# Side-chain replacements in a minibinder against a Leptospira transporter

The site on this Leptospira transporter mixes aromatic and aliphatic side chains with acidic and basic ones across its strands and loops. A binder must cover the nonpolar surface without leaving nearby charges stripped of water and unpaired. The starting design is a helical minibinder of 74 residues.

Target sequence: MNFKLRSFFILFAFSVFVASSIEPKNKTNSPPKVSGYELVSNPSAAFGKTIQISGTVSEILYKGNSIRFLVYFSGKPVALDSDSSSLISNVQVGSYVSVCGFYLKDRELKSNGVPTSMPFILVDSPDCR

Starting binder sequence: SEKELFKSLFMVVKQLKGVQASKKIDPETKEALIEALEKSIDKLQIQIDIALLKEHPGVDDGFKTEEEAEEALQ

The two are predicted to dock like this:
Amino acid sequence: MNFKLRSFFILFAFSVFVASSIEPKNKTNSPPKVSGYELVSNPSAAFGKTIQISGTVSEILYKGNSIRFLVYFSGKPVALDSDSSSLISNVQVGSYVSVCGFYLKDRELKSNGVPTSMPFILVDSPDCR
Amino acid sequence: SEKELFKSLFMVVKQLKGVQASKKIDPETKEALIEALEKSIDKLQIQIDIALLKEHPGVDDGFKTEEEAEEALQ
């Protein structure tokens, strides 16, 4: 029994322990939002904060059961990952988005075919509401 | 499935954010929890990448083959 089932149990245990000790707040106008410009300028200051990415989609890395796309700030790409059906259905190159999510870490992904290190964002709100 | 993996990733990231913001957790415990949650996030991201390669075998999601991704998961 050495596959994904053990990963699910570990995840479940973390969820139970952390949830009993922590009261996260997802809806509020209290936490400062970090822009894409701030993110690319000072990524360490963005960690743990709500990130708002507002901009034009420059590239779609894939689209299927989820979508991964790039938005540029100051000549630097930011990658966004989402399982939102509205983003999957509606986003194309040239689309304007205003999404909110979490900065997870930097990843090496291709930007115009060139391997490029970039911030990687998990979208939690496809319209920042 | 990929949708279940995204739900799990979102949940772990919310837990990480909550732990980081908490004032009730002592610093040594907080650091250990953050490290464990970050490792879980890394594994979940690799599992999502594996699911993407299965859906689109030619996609460049940081891995060229399922075998490369499975090795990174270990």

All structures and binding effects here, however plausible, are computed rather than measured. Target residues are labelled as such, and all others belong to the binder.

## 1. F6E

F6, in the first helix, rests against target S66, D81, S82, D83 and L122. F6E leaves a weaker predicted binder than the start, which serves as the running best. No reliable pose emerges, but glutamate probably sacrifices nonpolar packing while bringing negative charge near the target's aspartates.

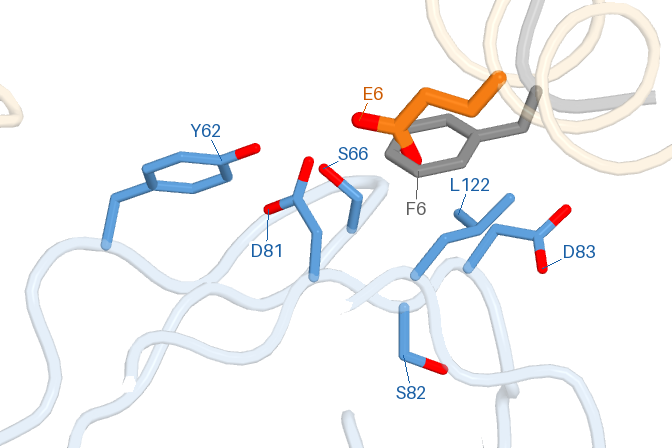
F6E laid onto the earlier pose near target D81, D83 and L122, with the old side chain gray, the new one orange and target residues blue. Only one of the repeated predictions is pictured each time, with dashes for its possible hydrogen bonds; the text follows the consensus of the predictions, so the two can differ.

## 2. G18I/E55H

G18 in the first helix grazes target I22, while E55 in the second hydrogen-bonds to target N65, including its backbone. With G18I/E55H, predicted binding appears diminished. The mutant's placement is uncertain, and either the added bulk or altered hydrogen bonding could be responsible.

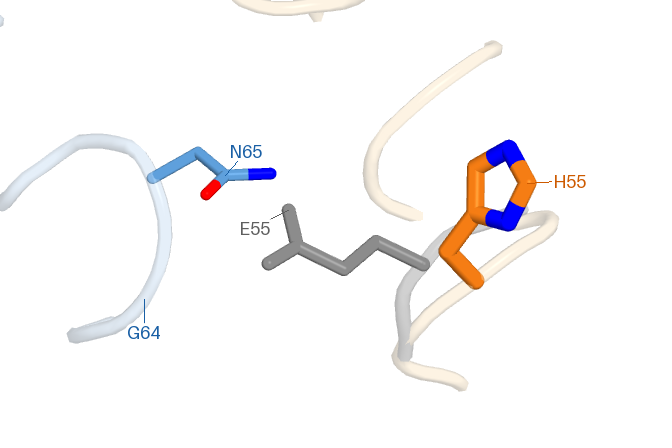
E55H beside target G64 and N65.

## 3. V13F/E55N

V13F enlarges a first-helix residue lying against target F102 and L104, and E55N shortens and neutralizes the partner of target N65. Predicted affinity declines from the running best. No dependable structure results, and this pair alone cannot show which replacement is costly.

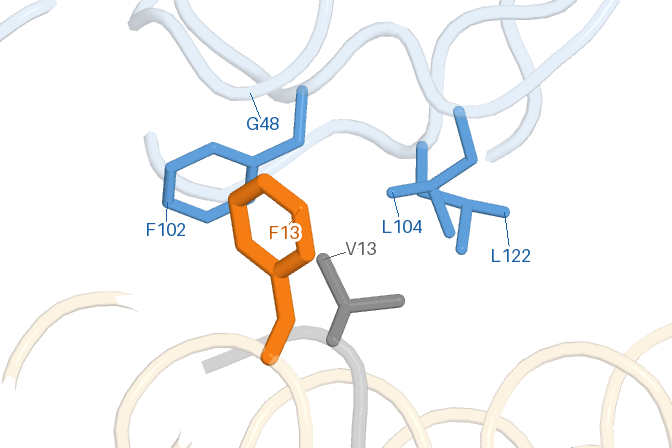
V13F among target G48, F102, L104 and L122.

## 4. Q15T/D42Q

Q15 in the first helix hydrogen-bonds to target S15 and touches target V18, while D42 in the second forms a salt bridge with target K105. Computed affinity following Q15T/D42Q turns out lower. The new contacts are unresolved. Loss of the salt bridge is a plausible cause, but the shorter threonine may also contribute.

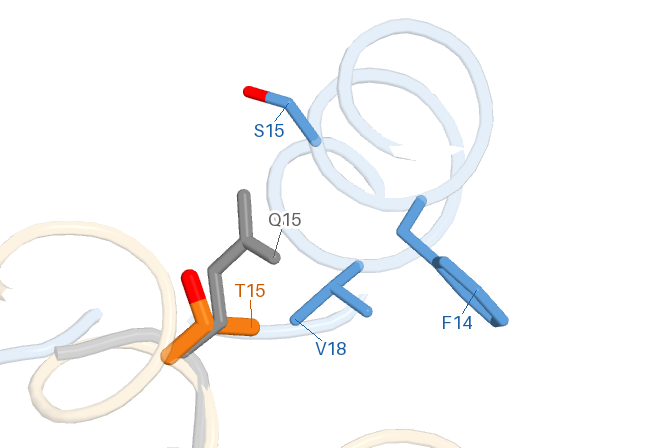
Q15T laid onto the earlier pose near target F14, S15 and V18.

## 5. V13F

V13F now stands alone, replacing the valine that meets target F102 and L104. The modelled effect on binding is unfavorable. Although no trustworthy pose is available, the ring may be too large for this space. This replacement could account for the decline in mutant 3 without any contribution from E55N.

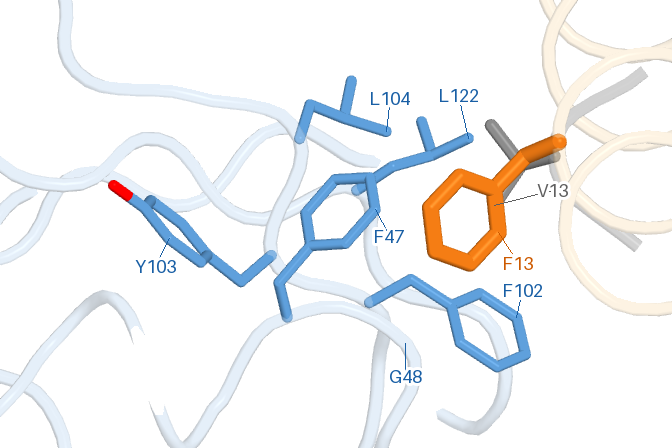
V13F surrounded by target F47, F102, Y103, L104 and L122.

## 6. D49Q

D49, in the second helix, forms salt bridges with target R68 and R107. D49Q leaves the binder far weaker in prediction. The complex cannot be modelled with confidence, but a neutral amide is presumably a poor substitute for a carboxylate between these arginines.

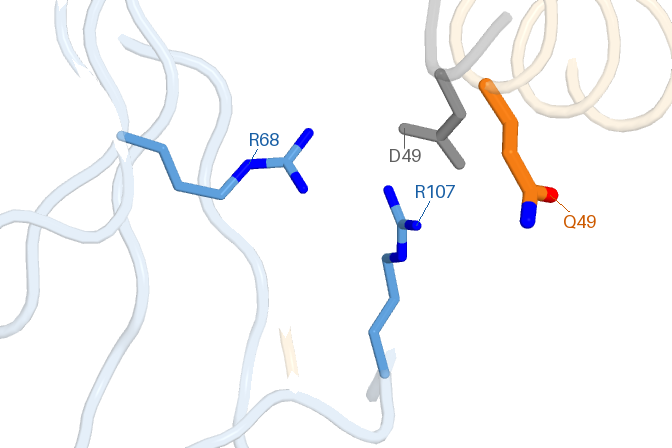
D49Q laid onto the earlier pose beside target R68 and R107.

## 7. E2S/L52Y

E2, early in the first helix, hydrogen-bonds to target S66, and L52 in the second leans on target Y62. In the presence of E2S/L52Y, modelled binding appears diminished, so the start remains the running best. The pose is uncertain. Serine may be too short or tyrosine too bulky, and the effects cannot be separated.

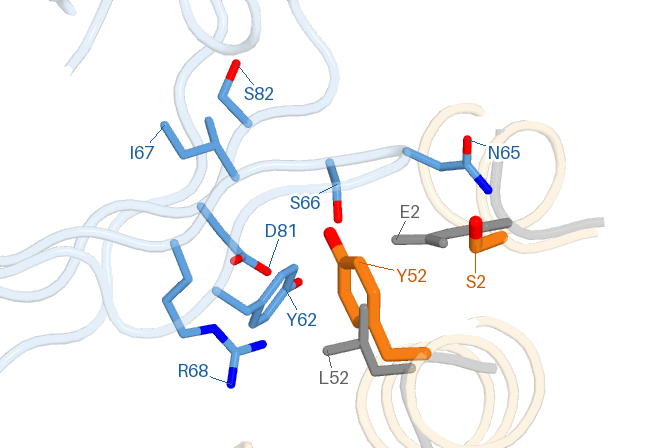
E2S/L52Y laid onto the earlier pose near target Y62, S66, R68 and D81.

## 8. E55D

E55D keeps the charge but shortens the side chain that hydrogen-bonds to target N65. Predicted affinity shows no real departure from the running best, and the replacement is not kept. D55 only brushes target N65, the pose shifts, and F10 and Q15 lose their packing with target F102 and hydrogen bond to target S15, respectively. The contacts do not explain why these losses cost so little.

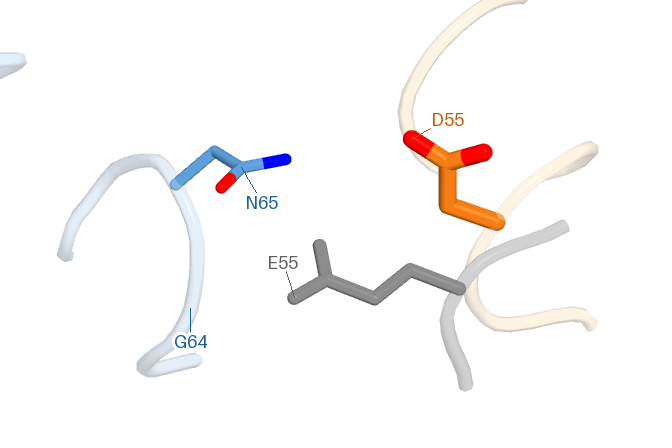
E55D next to target G64 and N65.

## 9. L52K

L52K puts a positive charge where leucine contacts target Y62. Computed affinity turns out higher, and this mutant becomes the running best. K52 still lies against target Y62 and adds a salt bridge with target D81, which probably helps offset the like charge of nearby target R68. Elsewhere, D61 gains a salt bridge with target R68, and L16 meets target F102 as F10 leaves it.

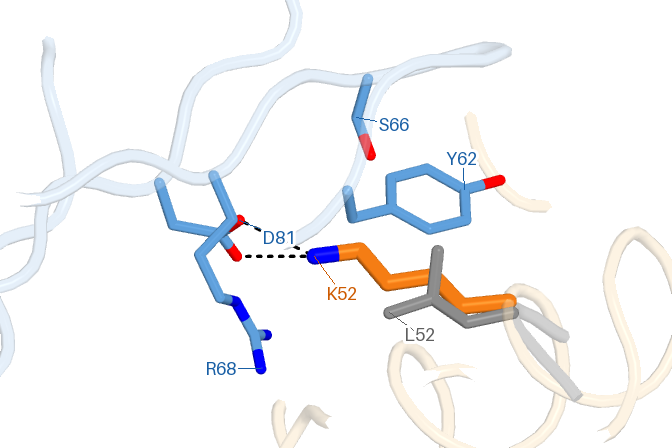
L52K among target Y62, S66, R68 and D81.

## 10. F6K

With L52K carried forward, F6K replaces the ring that covers target S66, D81, S82, D83 and L122. The predicted effect is strongly unfavorable, and no convincing pose is found. Since both charges fare poorly here despite the acidic neighbors, the position seems to depend on nonpolar packing.

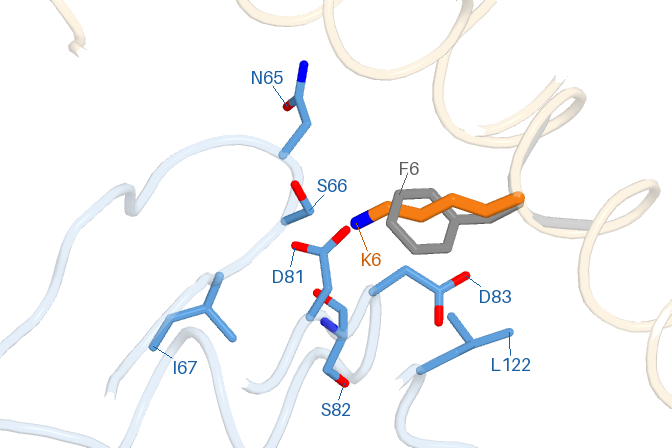
F6K laid onto the earlier pose near target S66, D81, D83 and L122.

## 11. F6M

F6M offers the same target patch a flexible, nonpolar side chain in place of the ring. It leaves a weaker predicted binder than the running best. M6 retains contact only with target D83, and Q45 parts from target L104. Hydrophobicity alone thus seems insufficient, and the broad, flat shape of phenylalanine probably matters.

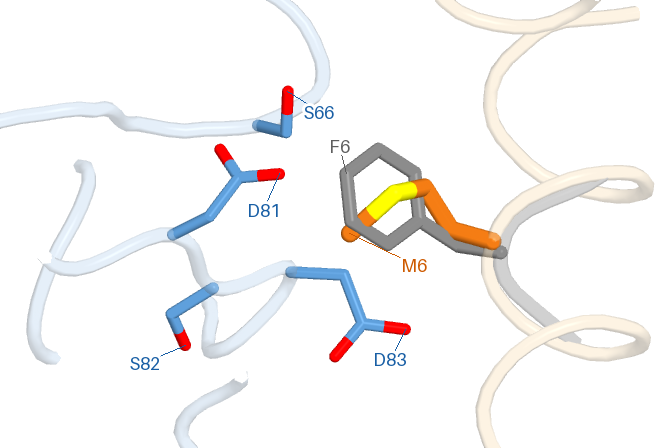
F6M near target S66, D81, S82 and D83, with the old binder laid onto the new pose.

## 12. I41F

I41, in the second helix, touches target L104 in the running best. With I41F, predicted binding appears essentially unaffected, and isoleucine stays. F41 reaches target F102 as well, K17 hydrogen-bonds to target T50, and E38 takes over from Q45 against target L104. The added contacts bring no evident benefit, for reasons the structure leaves unclear.

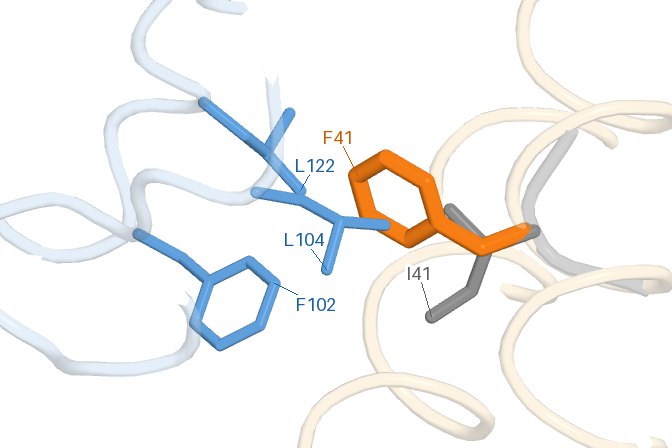
I41F near target F102, L104 and L122, with the old binder laid onto the new pose.

## 13. K52E

K52E reverses the charge of the lysine that pairs with target D81 beside target Y62 and R68. Predicted affinity declines steeply from the running best. E52 pairs with target R68 and touches target R107 in a shifted pose. E2 leaves target S66 for target R107, K3 pairs with target D83, and F6 trades target S66 and S82 for target K105. Repulsion from target D81 may drive this rearrangement, which the new salt bridges apparently cannot repay.

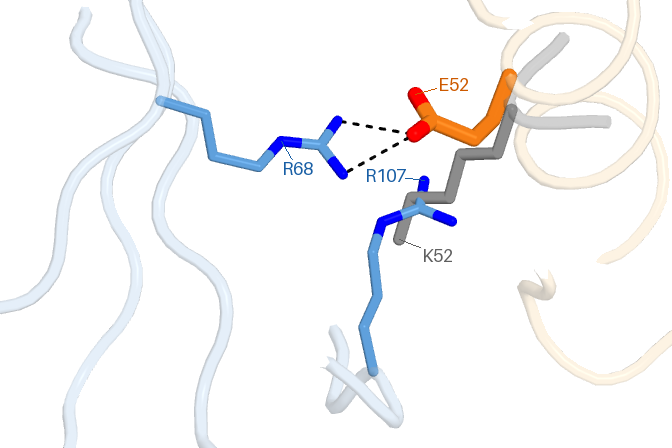
K52E beside target R68 and R107, with the old binder laid onto the new pose.

## 14. D60N

D60, in the loop after the second helix, sits against target K110. Modelled affinity following D60N turns out about unchanged, and the running best stands. N60 has no persistent target contact, suggesting that this position contributes little.

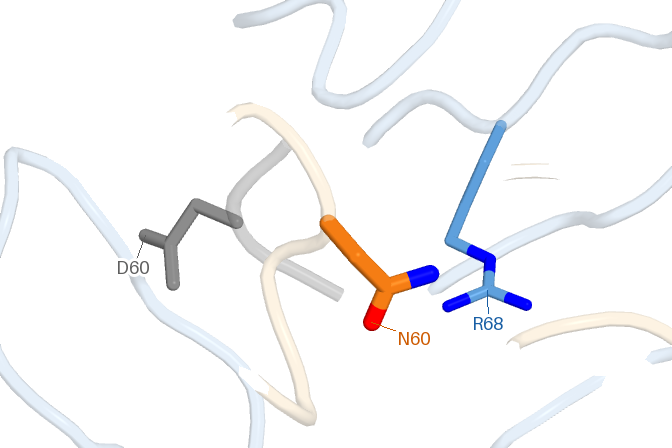
D60N with target R68, the old binder laid onto the new pose.

## 15. F10R/Q15S

Both replacements fall in the first helix. In the running best, F10 contacts target L122, V123 and D124, whereas Q15 has no lasting partner. F10R/Q15S is predicted to be favorable and is carried forward with L52K. R10 forms a salt bridge with target D83, while the binder's S15 makes no stable contact with the target. The new charge pair is a plausible explanation, although neither replacement is tested alone.

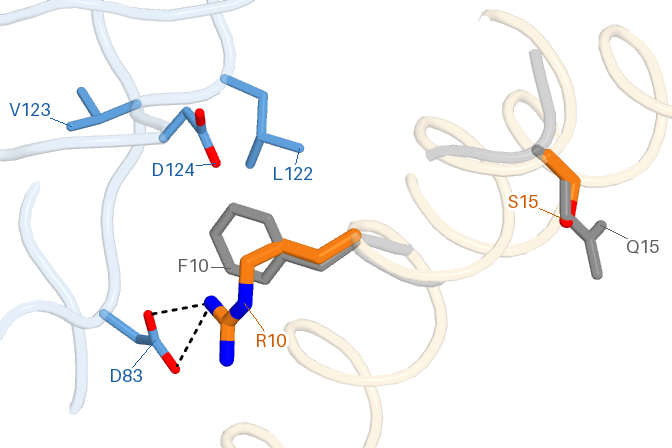
F10R/Q15S with target D83, L122, V123 and D124.

## 16. K17F

K17, further along the first helix, rests on target F102. K17F leaves a stronger predicted binder, which becomes the running best. F17 keeps that contact and extends over target F47, G48 and K49, probably because a ring covers this partly aromatic patch better than lysine does. R10 also settles against target L122 and D124, and V13 against target L104, while L16 withdraws from target F102.

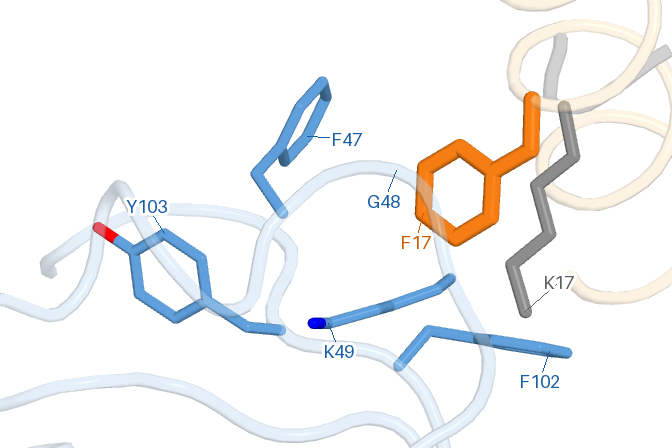
K17F among target F47, G48, K49 and F102, with the old binder laid onto the new pose.

## The overall best design and what the target favors

The overall best design carries F10R/Q15S/K17F/L52K. It has a confidently modelled interface and is predicted to bind far better than the start.

Final binder sequence: SEKELFKSLRMVVKSLFGVQASKKIDPETKEALIEALEKSIDKLQIQIDIAKLKEHPGVDDGFKTEEEAEEALQ

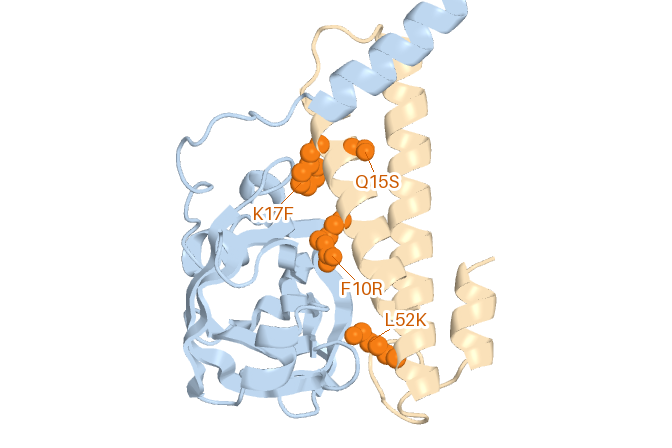
The whole final complex, with the target pale blue, the binder pale orange and the side chains that differ from the start as orange spheres.

Along the first helix, the predictions favor nonpolar side chains of well-matched shape: phenylalanine at position 6 against target L122 and its polar neighbors, compact valine at 13 against target F102 and L104, and phenylalanine at 17 against target F47 and F102.

Around this packing, they favor complementary charges, most clearly aspartate at 49 for target R68 and R107, and lysine at 52 for target D81. Arginine at 10 for target D83 and aspartate at 42 for target K105 fit the same pattern, though their support comes from paired replacements. Positions 41, 55 and 60 tolerate the chemically similar replacements tried. The predictions argue against charge or methionine at 6, a bulky ring at 13, a neutral amide at 49 and an acid at 52.